# Binding a β-strand surface on a Paraburkholderia autotransporter-associated protein

A binder that pairs with an exposed β-strand must line up backbone hydrogen bonds while fitting its side chains among both greasy and polar neighbours. That was the problem posed by this autotransporter-associated beta strand repeat-containing protein from Paraburkholderia. All structures and binding effects described here were predicted by computation, and none was measured.

Target sequence: LNDFAQTANSLSGAGAINLGSLATTVLTASNSATNTTFSGTISGAGNLTKTGTGALTLSGVNTYTGGTTLSAGTLVATNGSALGTGGIGNSAALQLDFASNDTLANTLSGTGSLTKSGAGVATLSAAGSGEGAVSVDTGTLQFSQSGAFNAAGYT

Starting minibinder, 88 residues: DEEDEEEELELELIATIGGRKVEVTFLRIKRGDSQDLDLWIKADIKDPSDKAKVKEIVALGLKVYANGINPNSPPYKELEAYMKSLNQ

Backbone model:
């Protein structure tokens, strides 16, 4: 059963957000007018869904397990734990803005774009990434094993 | 010692865009007879106006990577043509 569905017009600031004990809990951040950063923590079993055309930056270390759905705009992760531990469904623009070396272990799916920025090395360790456009602005994007980059879309 | 690091394939793409040197590097390391392959893509855009062109370089380079970095392949020839157009 859907335990909880909430919408924030934008997600900013710091603090603790708990997405509850049920994987059907969804927090939707719509960020349609502004670019915001949330530097606090997001925990729990629920899902974070990003909509709206603006950018949301997550700079904390997050533990939520229900996954991330990126439907519109830009979602910026500044470290490998910023998107919790669940899978990432990317239908828009995912940016890995890593100033230091870090690993994104989340399964990444969908046809949205993936852009690496920041000076560090972003390592993608899960299989099946990259069906959408991939680019690097700064630093290094590493696909750390066979199958981490899904080359089928590029042949 | 890394006896199993048998092969290093590199694609280094260099263009001058608006008087700026722009480099994108692809590196693939095939380790021994393992099926584990690393792909590294490195870039360093200094001027945001170059982002769209770098994005195209990366996209074309990934097509070349997916086809084995083969200079005789159509994707490689497409990449070469694009890089030449940037260096006008």
């Amino acid at each position: 059963l859907n335990d909880f569905a909430q919408t924030a017009n934008s997600l900013s600031g710091a603090g603790a957000i708990n997405l509850g004990s049920l994987a059907t809990t969804v927090l939707t951040a719509s960020n349609s007018a502004t670019n915001t950063t949330f530097s606090g923590t997001i925990s729990g079993a629920g899902n974070l869904t990003k909509t709206g055309t603006g950018a949301l930056t997550l700079s904390g270390v997050n533990t939520y397990t229900g996954g991330t759905t990126l439907s519109a705009g830009t979602l910026v992760a500044t470290n490998g734990s910023a998107l919790g531990t669940g899978g990432i469904g990317n239908s828009a623009a995912l940016q890995l803005d890593f100033a230091s070396n870090d690993t994104l272990a989340n399964t990444l799916s969908g046809t949205g774009s993936l852009t690496k920025s920041g000076a560090g090395v972003a390592t993608l360790s899960a299989a099946g990434s990259g069906e959408g456009a991939v680019s690097v602005d700064t630093g290094t994007l590493q696909f750390s094993q066979s199958g981490a980059f899904n080359a089928a879309g590029y042949t | 010692d890394e006896e199993d690091e048998e092969e290093e394939l590199e694609l280094e793409l260099i263009a001058t865009i608006g008087g700026r040197k722009v480099e994108v590097t692809f590196l693939r390391i095939k380790r021994g007879d393992s099926q584990d392959l690393d792909l590294w893509i490195k870039a360093d855009i200094k001027d945001p106006s170059d982002k769209a062109k770098v994005k195209e370089i990366v996209a074309l380079g990934l097509k070349v990577y997916a086809n084995g970095i083969n200079p005789n392949s159509p994707p490689y020839k497409e990449l070469e043509a694009y890089m030449k157009s940037l260096n006008q």

Initially, the binder's strand 3 and the following loop ran along the target from Ser146 to Asp137. Its helix 1 covered target residues Val134, Ser135, Phe149 and Tyr154.

## Helix 1 and the hydrophobic patch

L62F gave a predicted gain over the starting design. The binder's Leu62 had rested against target Val134, Phe149 and Tyr154. Phe62 kept Val134 and Tyr154 and exchanged Phe149 for Phe143 and Ala151, so the larger ring may have suited this aromatic patch better. Contacts also shifted elsewhere, with binder Val54 reaching target Val136 and binder Leu39 leaving Phe149. This became the working design.

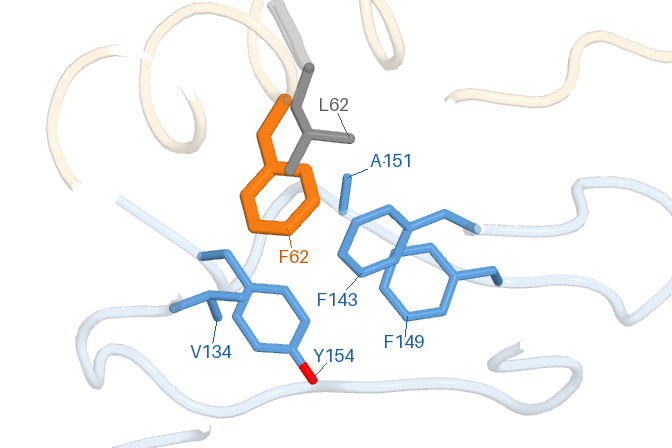
L62F near Val134, Phe143, Phe149 and Tyr154, with the old side chain gray, the new one orange and target residues blue. Here and below, any dashes link polar atoms that lie close in one sampled model; the text counts only contacts that most of the models share.

## The strand and helix together

L37E+I41V was predicted to bind much worse, and no reliable complex emerged. The binder's Leu37 had made a backbone hydrogen bond to target Gln145, while Ile41 paired with Leu141 and touched Val136. Adding a charge or shortening a hydrophobic side chain could each have upset the strand, and this design could not separate them.

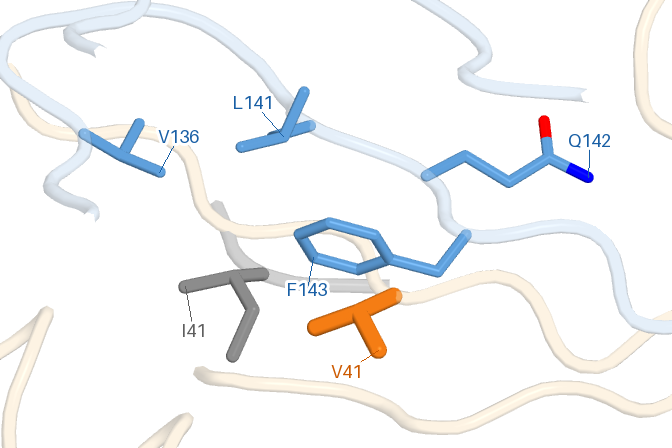
I41V beside target Val136, Leu141 and Phe143, overlaid on the earlier pose.

L39T led to a large predicted loss and left the binder's placement uncertain. Leu39 had met target Phe143 through both backbone hydrogen bonding and packing. Threonine is smaller, polar and β-branched, and probably fitted less well beside the ring.

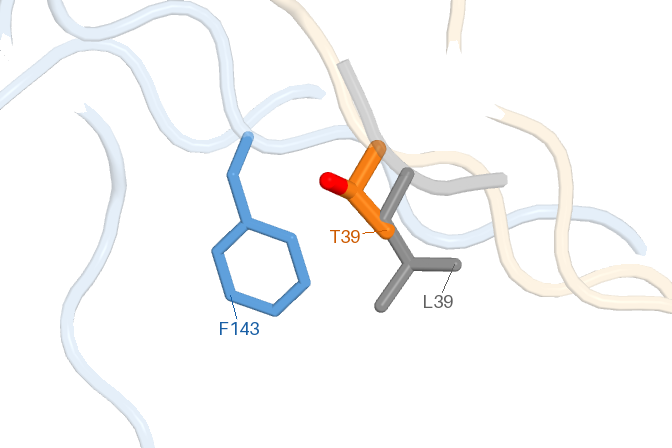
L39T next to target Phe143.

K55N was also predicted to impair binding severely, with no dependable model of the complex. Lys55 on the binder's helix had lain against target Ala133 and Ser135. Asparagine may lack the reach for that contact, and it also removes a charge.

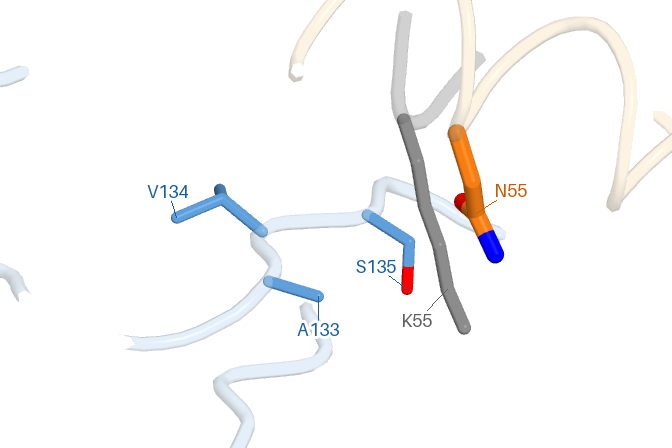
K55N near target Ala133, Val134 and Ser135.

For K55M+Y65F, the prediction was far worse binding and no clear docking position. Methionine kept much of the length of Lys55 but not its amine. Phenylalanine removed the hydroxyl from binder Tyr65, which had touched target Gln145. Either polar group might have mattered.

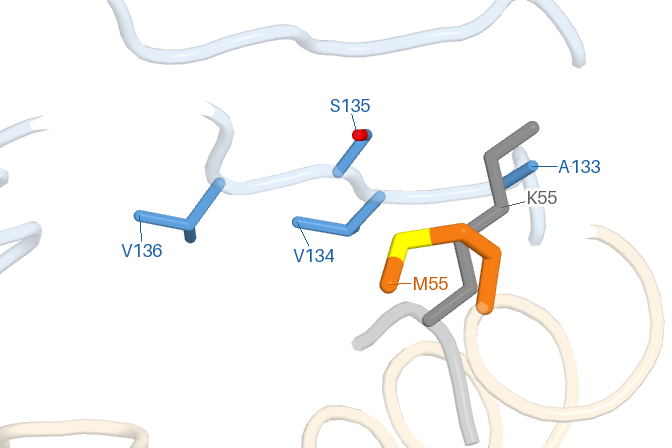
K55M alongside target residues Ala133 to Val136.

## Along the paired strand

D36E+D38N was predicted to improve binding and became the working design, retaining Phe62. Binder Asp36 had packed against target Gln145, whereas Glu36 only grazed Gln145 and Ser146. Asp38 had hydrogen-bonded to Gln142 and the backbone of Gln145, and Asn38 bonded to Gln142 and Ser144. An amide can both donate and accept hydrogen bonds, which plausibly suited these neutral polar partners, although neither mutation was tested alone.

Nearby, binder Gln35 and Leu37 gained backbone pairing with target Gly147 and Gln145, and Trp40 gained a hydrogen bond to Gln142. Phe62 lost touch with Val134 and Ala151.

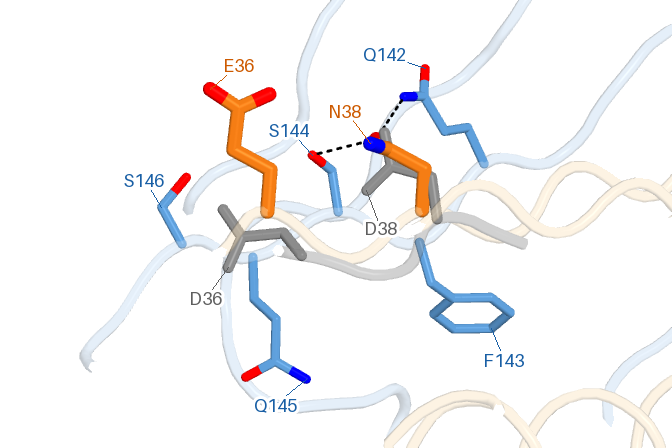
D36E+D38N facing target residues Gln142 to Ser146.

I41A brought a large predicted loss, and the complex could not be modelled with confidence. Alanine could in principle keep the backbone pairing with target Leu141, but has little bulk to set against Val136. Both designs that shrank Ile41 were thus consistent with a need to fill that space.

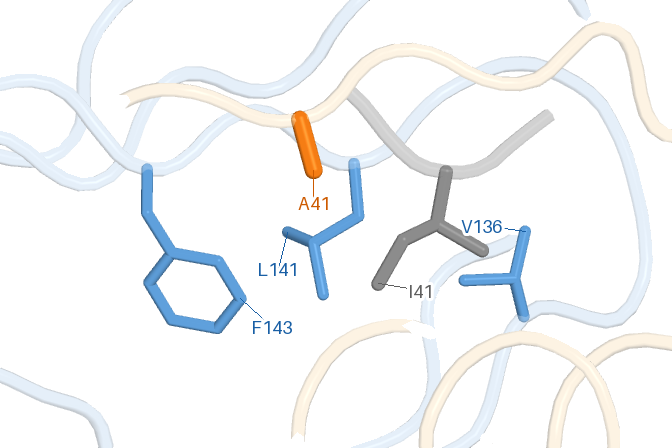
I41A near target Val136, Leu141 and Phe143, overlaid on the earlier pose.

With L37K, the binder was predicted to bind far worse and had no trustworthy pose. Leu37 had been both paired with and packed against target Gln145. Designs carrying either charge here had now fared poorly, suggesting a preference for a nonpolar side chain, though the glutamate had come with another mutation.

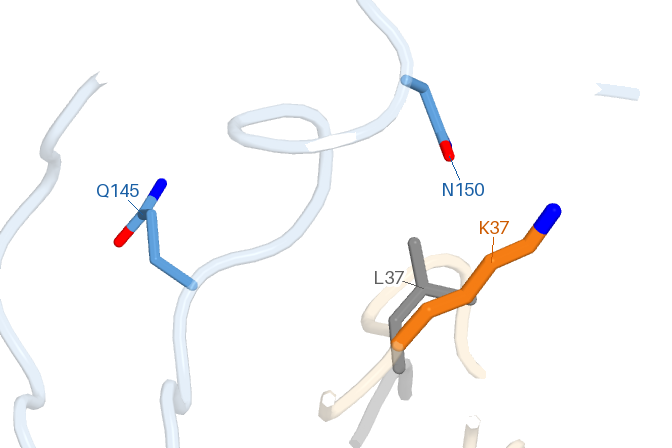
L37K with target Gln145 and Asn150.

Q35E left predicted binding essentially unchanged and was not carried forward. Binder Glu35 kept the backbone pairing with target Gly147 but lost the packing against Phe149. The main chain seemed to matter more here than that side-chain contact.

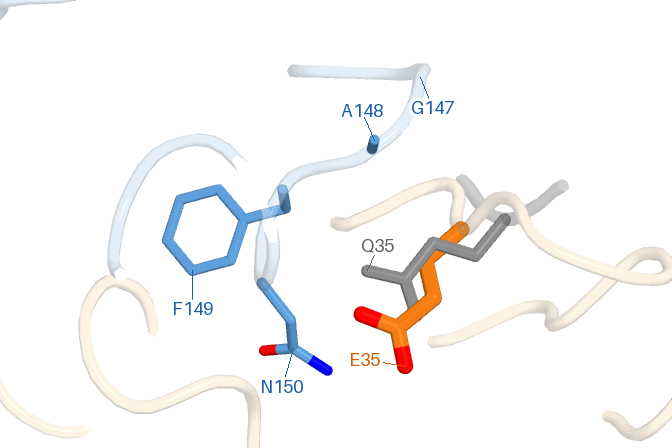
Q35E beside target Gly147, Ala148 and Phe149.

## Strand 3 and the binder's loops

A43L+D44Y was predicted to impair binding greatly, leaving no convincing complex. Binder Ala43 had sat against target Val136 and paired with Gly139, while Asp44 only brushed Asp137 and Thr138. Larger side chains may have crowded this loop, but the effect could not be assigned to either one.

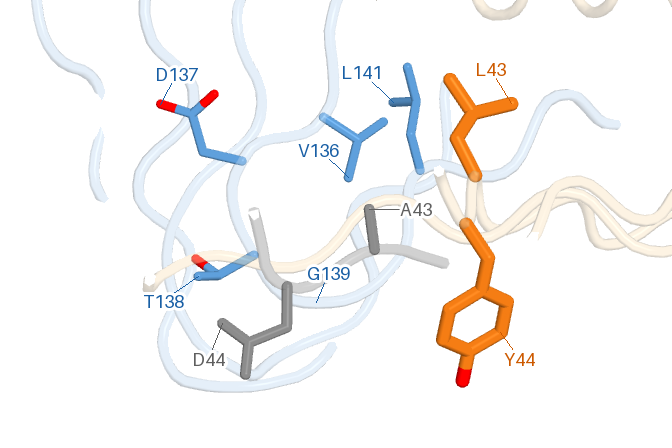
A43L+D44Y near target residues Val136 to Gly139, overlaid on the earlier pose.

N38L produced a large predicted loss. The binder's Asn38 had hydrogen-bonded to target Gln142 and Ser144, whereas leucine made only glancing contact with them and Phe143. Its side chain cannot form hydrogen bonds, which probably explains why it did not suit this polar face.

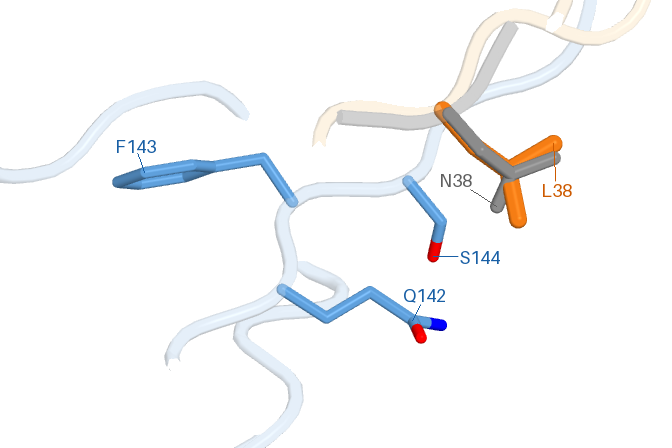
N38L opposite target Gln142, Phe143 and Ser144.

L39I was predicted to bind much worse, despite the similar chemistry of the two residues. Binder Ile39 still paired with and packed against target Phe143. Elsewhere, binder Tyr65 lost its hydrogen bond to the Ser144 backbone, while Asn38 gained packing on Ser144 and Phe62 on Val134. Altered branching may have disturbed the fit, but these contacts did not explain so large a loss.

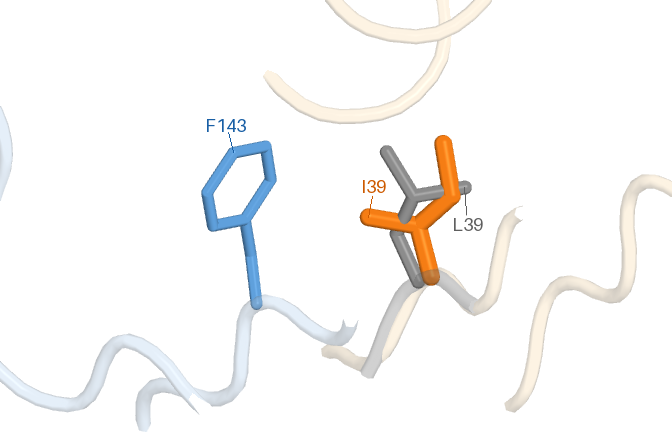
L39I against target Phe143.

The prediction for A43M+S73N was a steep loss, with the binding mode unresolved. Binder Ser73 had no lasting target contact, whereas methionine added bulk where Ala43 met target Val136 and Gly139. Crowding would fit both designs that enlarged Ala43, though each carried a second mutation.

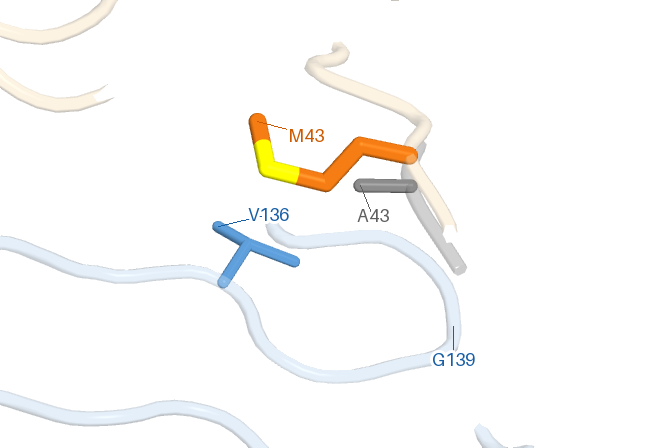
A43M near target Val136 and Gly139.

D33Y+L39W was likewise predicted to bind far worse. Binder Tyr33 kept the backbone pairing with target Phe149, and Trp39 kept both kinds of contact with Phe143. Binder Asn38 and Ile41 gained packing, but Trp40 lost its hydrogen bond to Gln142 and Val54 left Val136. Tryptophan may have strained a site shaped for leucine, although D33Y could also have contributed.

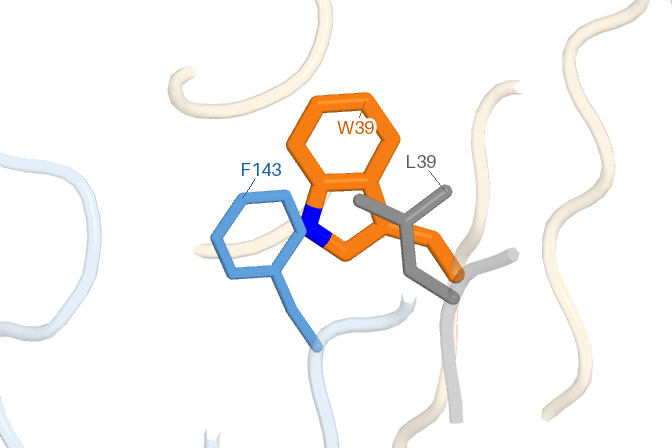
L39W beside target Phe143.

N72F was predicted to impair binding, though less sharply. Neither the old nor the new residue in this binder loop touched the target consistently, so the contacts offered no explanation.

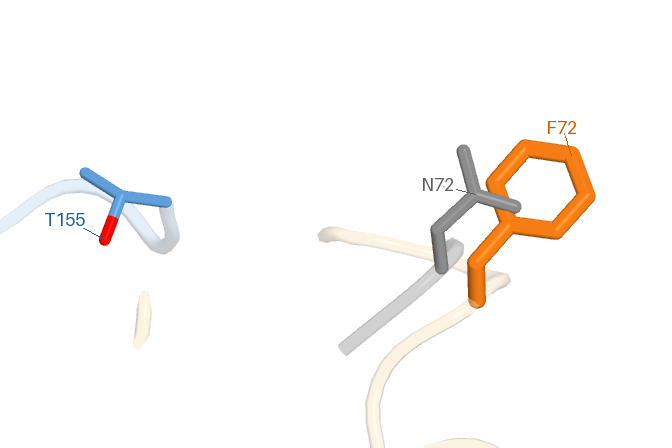
N72F and target Thr155.

## The whole interface

The best design overall carried D36E+D38N+L62F. It had a confidently modelled interface and was predicted to bind much better than the starting design.

Final sequence: DEEDEEEELELELIATIGGRKVEVTFLRIKRGDSQELNLWIKADIKDPSDKAKVKEIVALGFKVYANGINPNSPPYKELEAYMKSLNQ

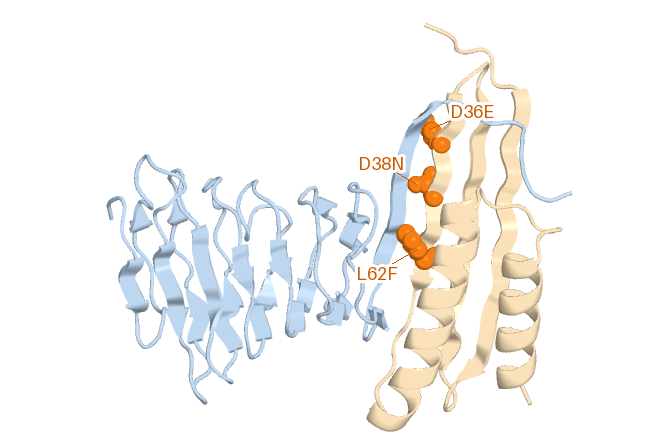
The final complex, with the target pale blue, the binder pale orange and the side chains that differ from the start as orange spheres.

The predictions favored a binder whose backbone paired along the target from Phe149 to Asp137. On the binder's strand, they favored leucine at 37 against Gln145, leucine specifically at 39 against Phe143, and isoleucine at 41 against Val136. Position 38 suited a hydrogen-bonding side chain facing Gln142 and Ser144, with asparagine favored in the company of Glu36. Position 35 accepted either glutamine or glutamate.

On the binder's helix, the predictions favored phenylalanine at 62, finally resting on target Gly128 and Phe143, and lysine at 55 over Ala133 and Ser135. Tyr65, hydrogen-bonded to the backbone of Ser144 and Gln145, and the small loop residue Ala43 also appeared worth keeping, though both were changed only in paired mutations. The predictions argued against charge at 37, a nonpolar residue at 38, reshaping 39, shrinking 41, phenylalanine at 72 and probably bulk at 43.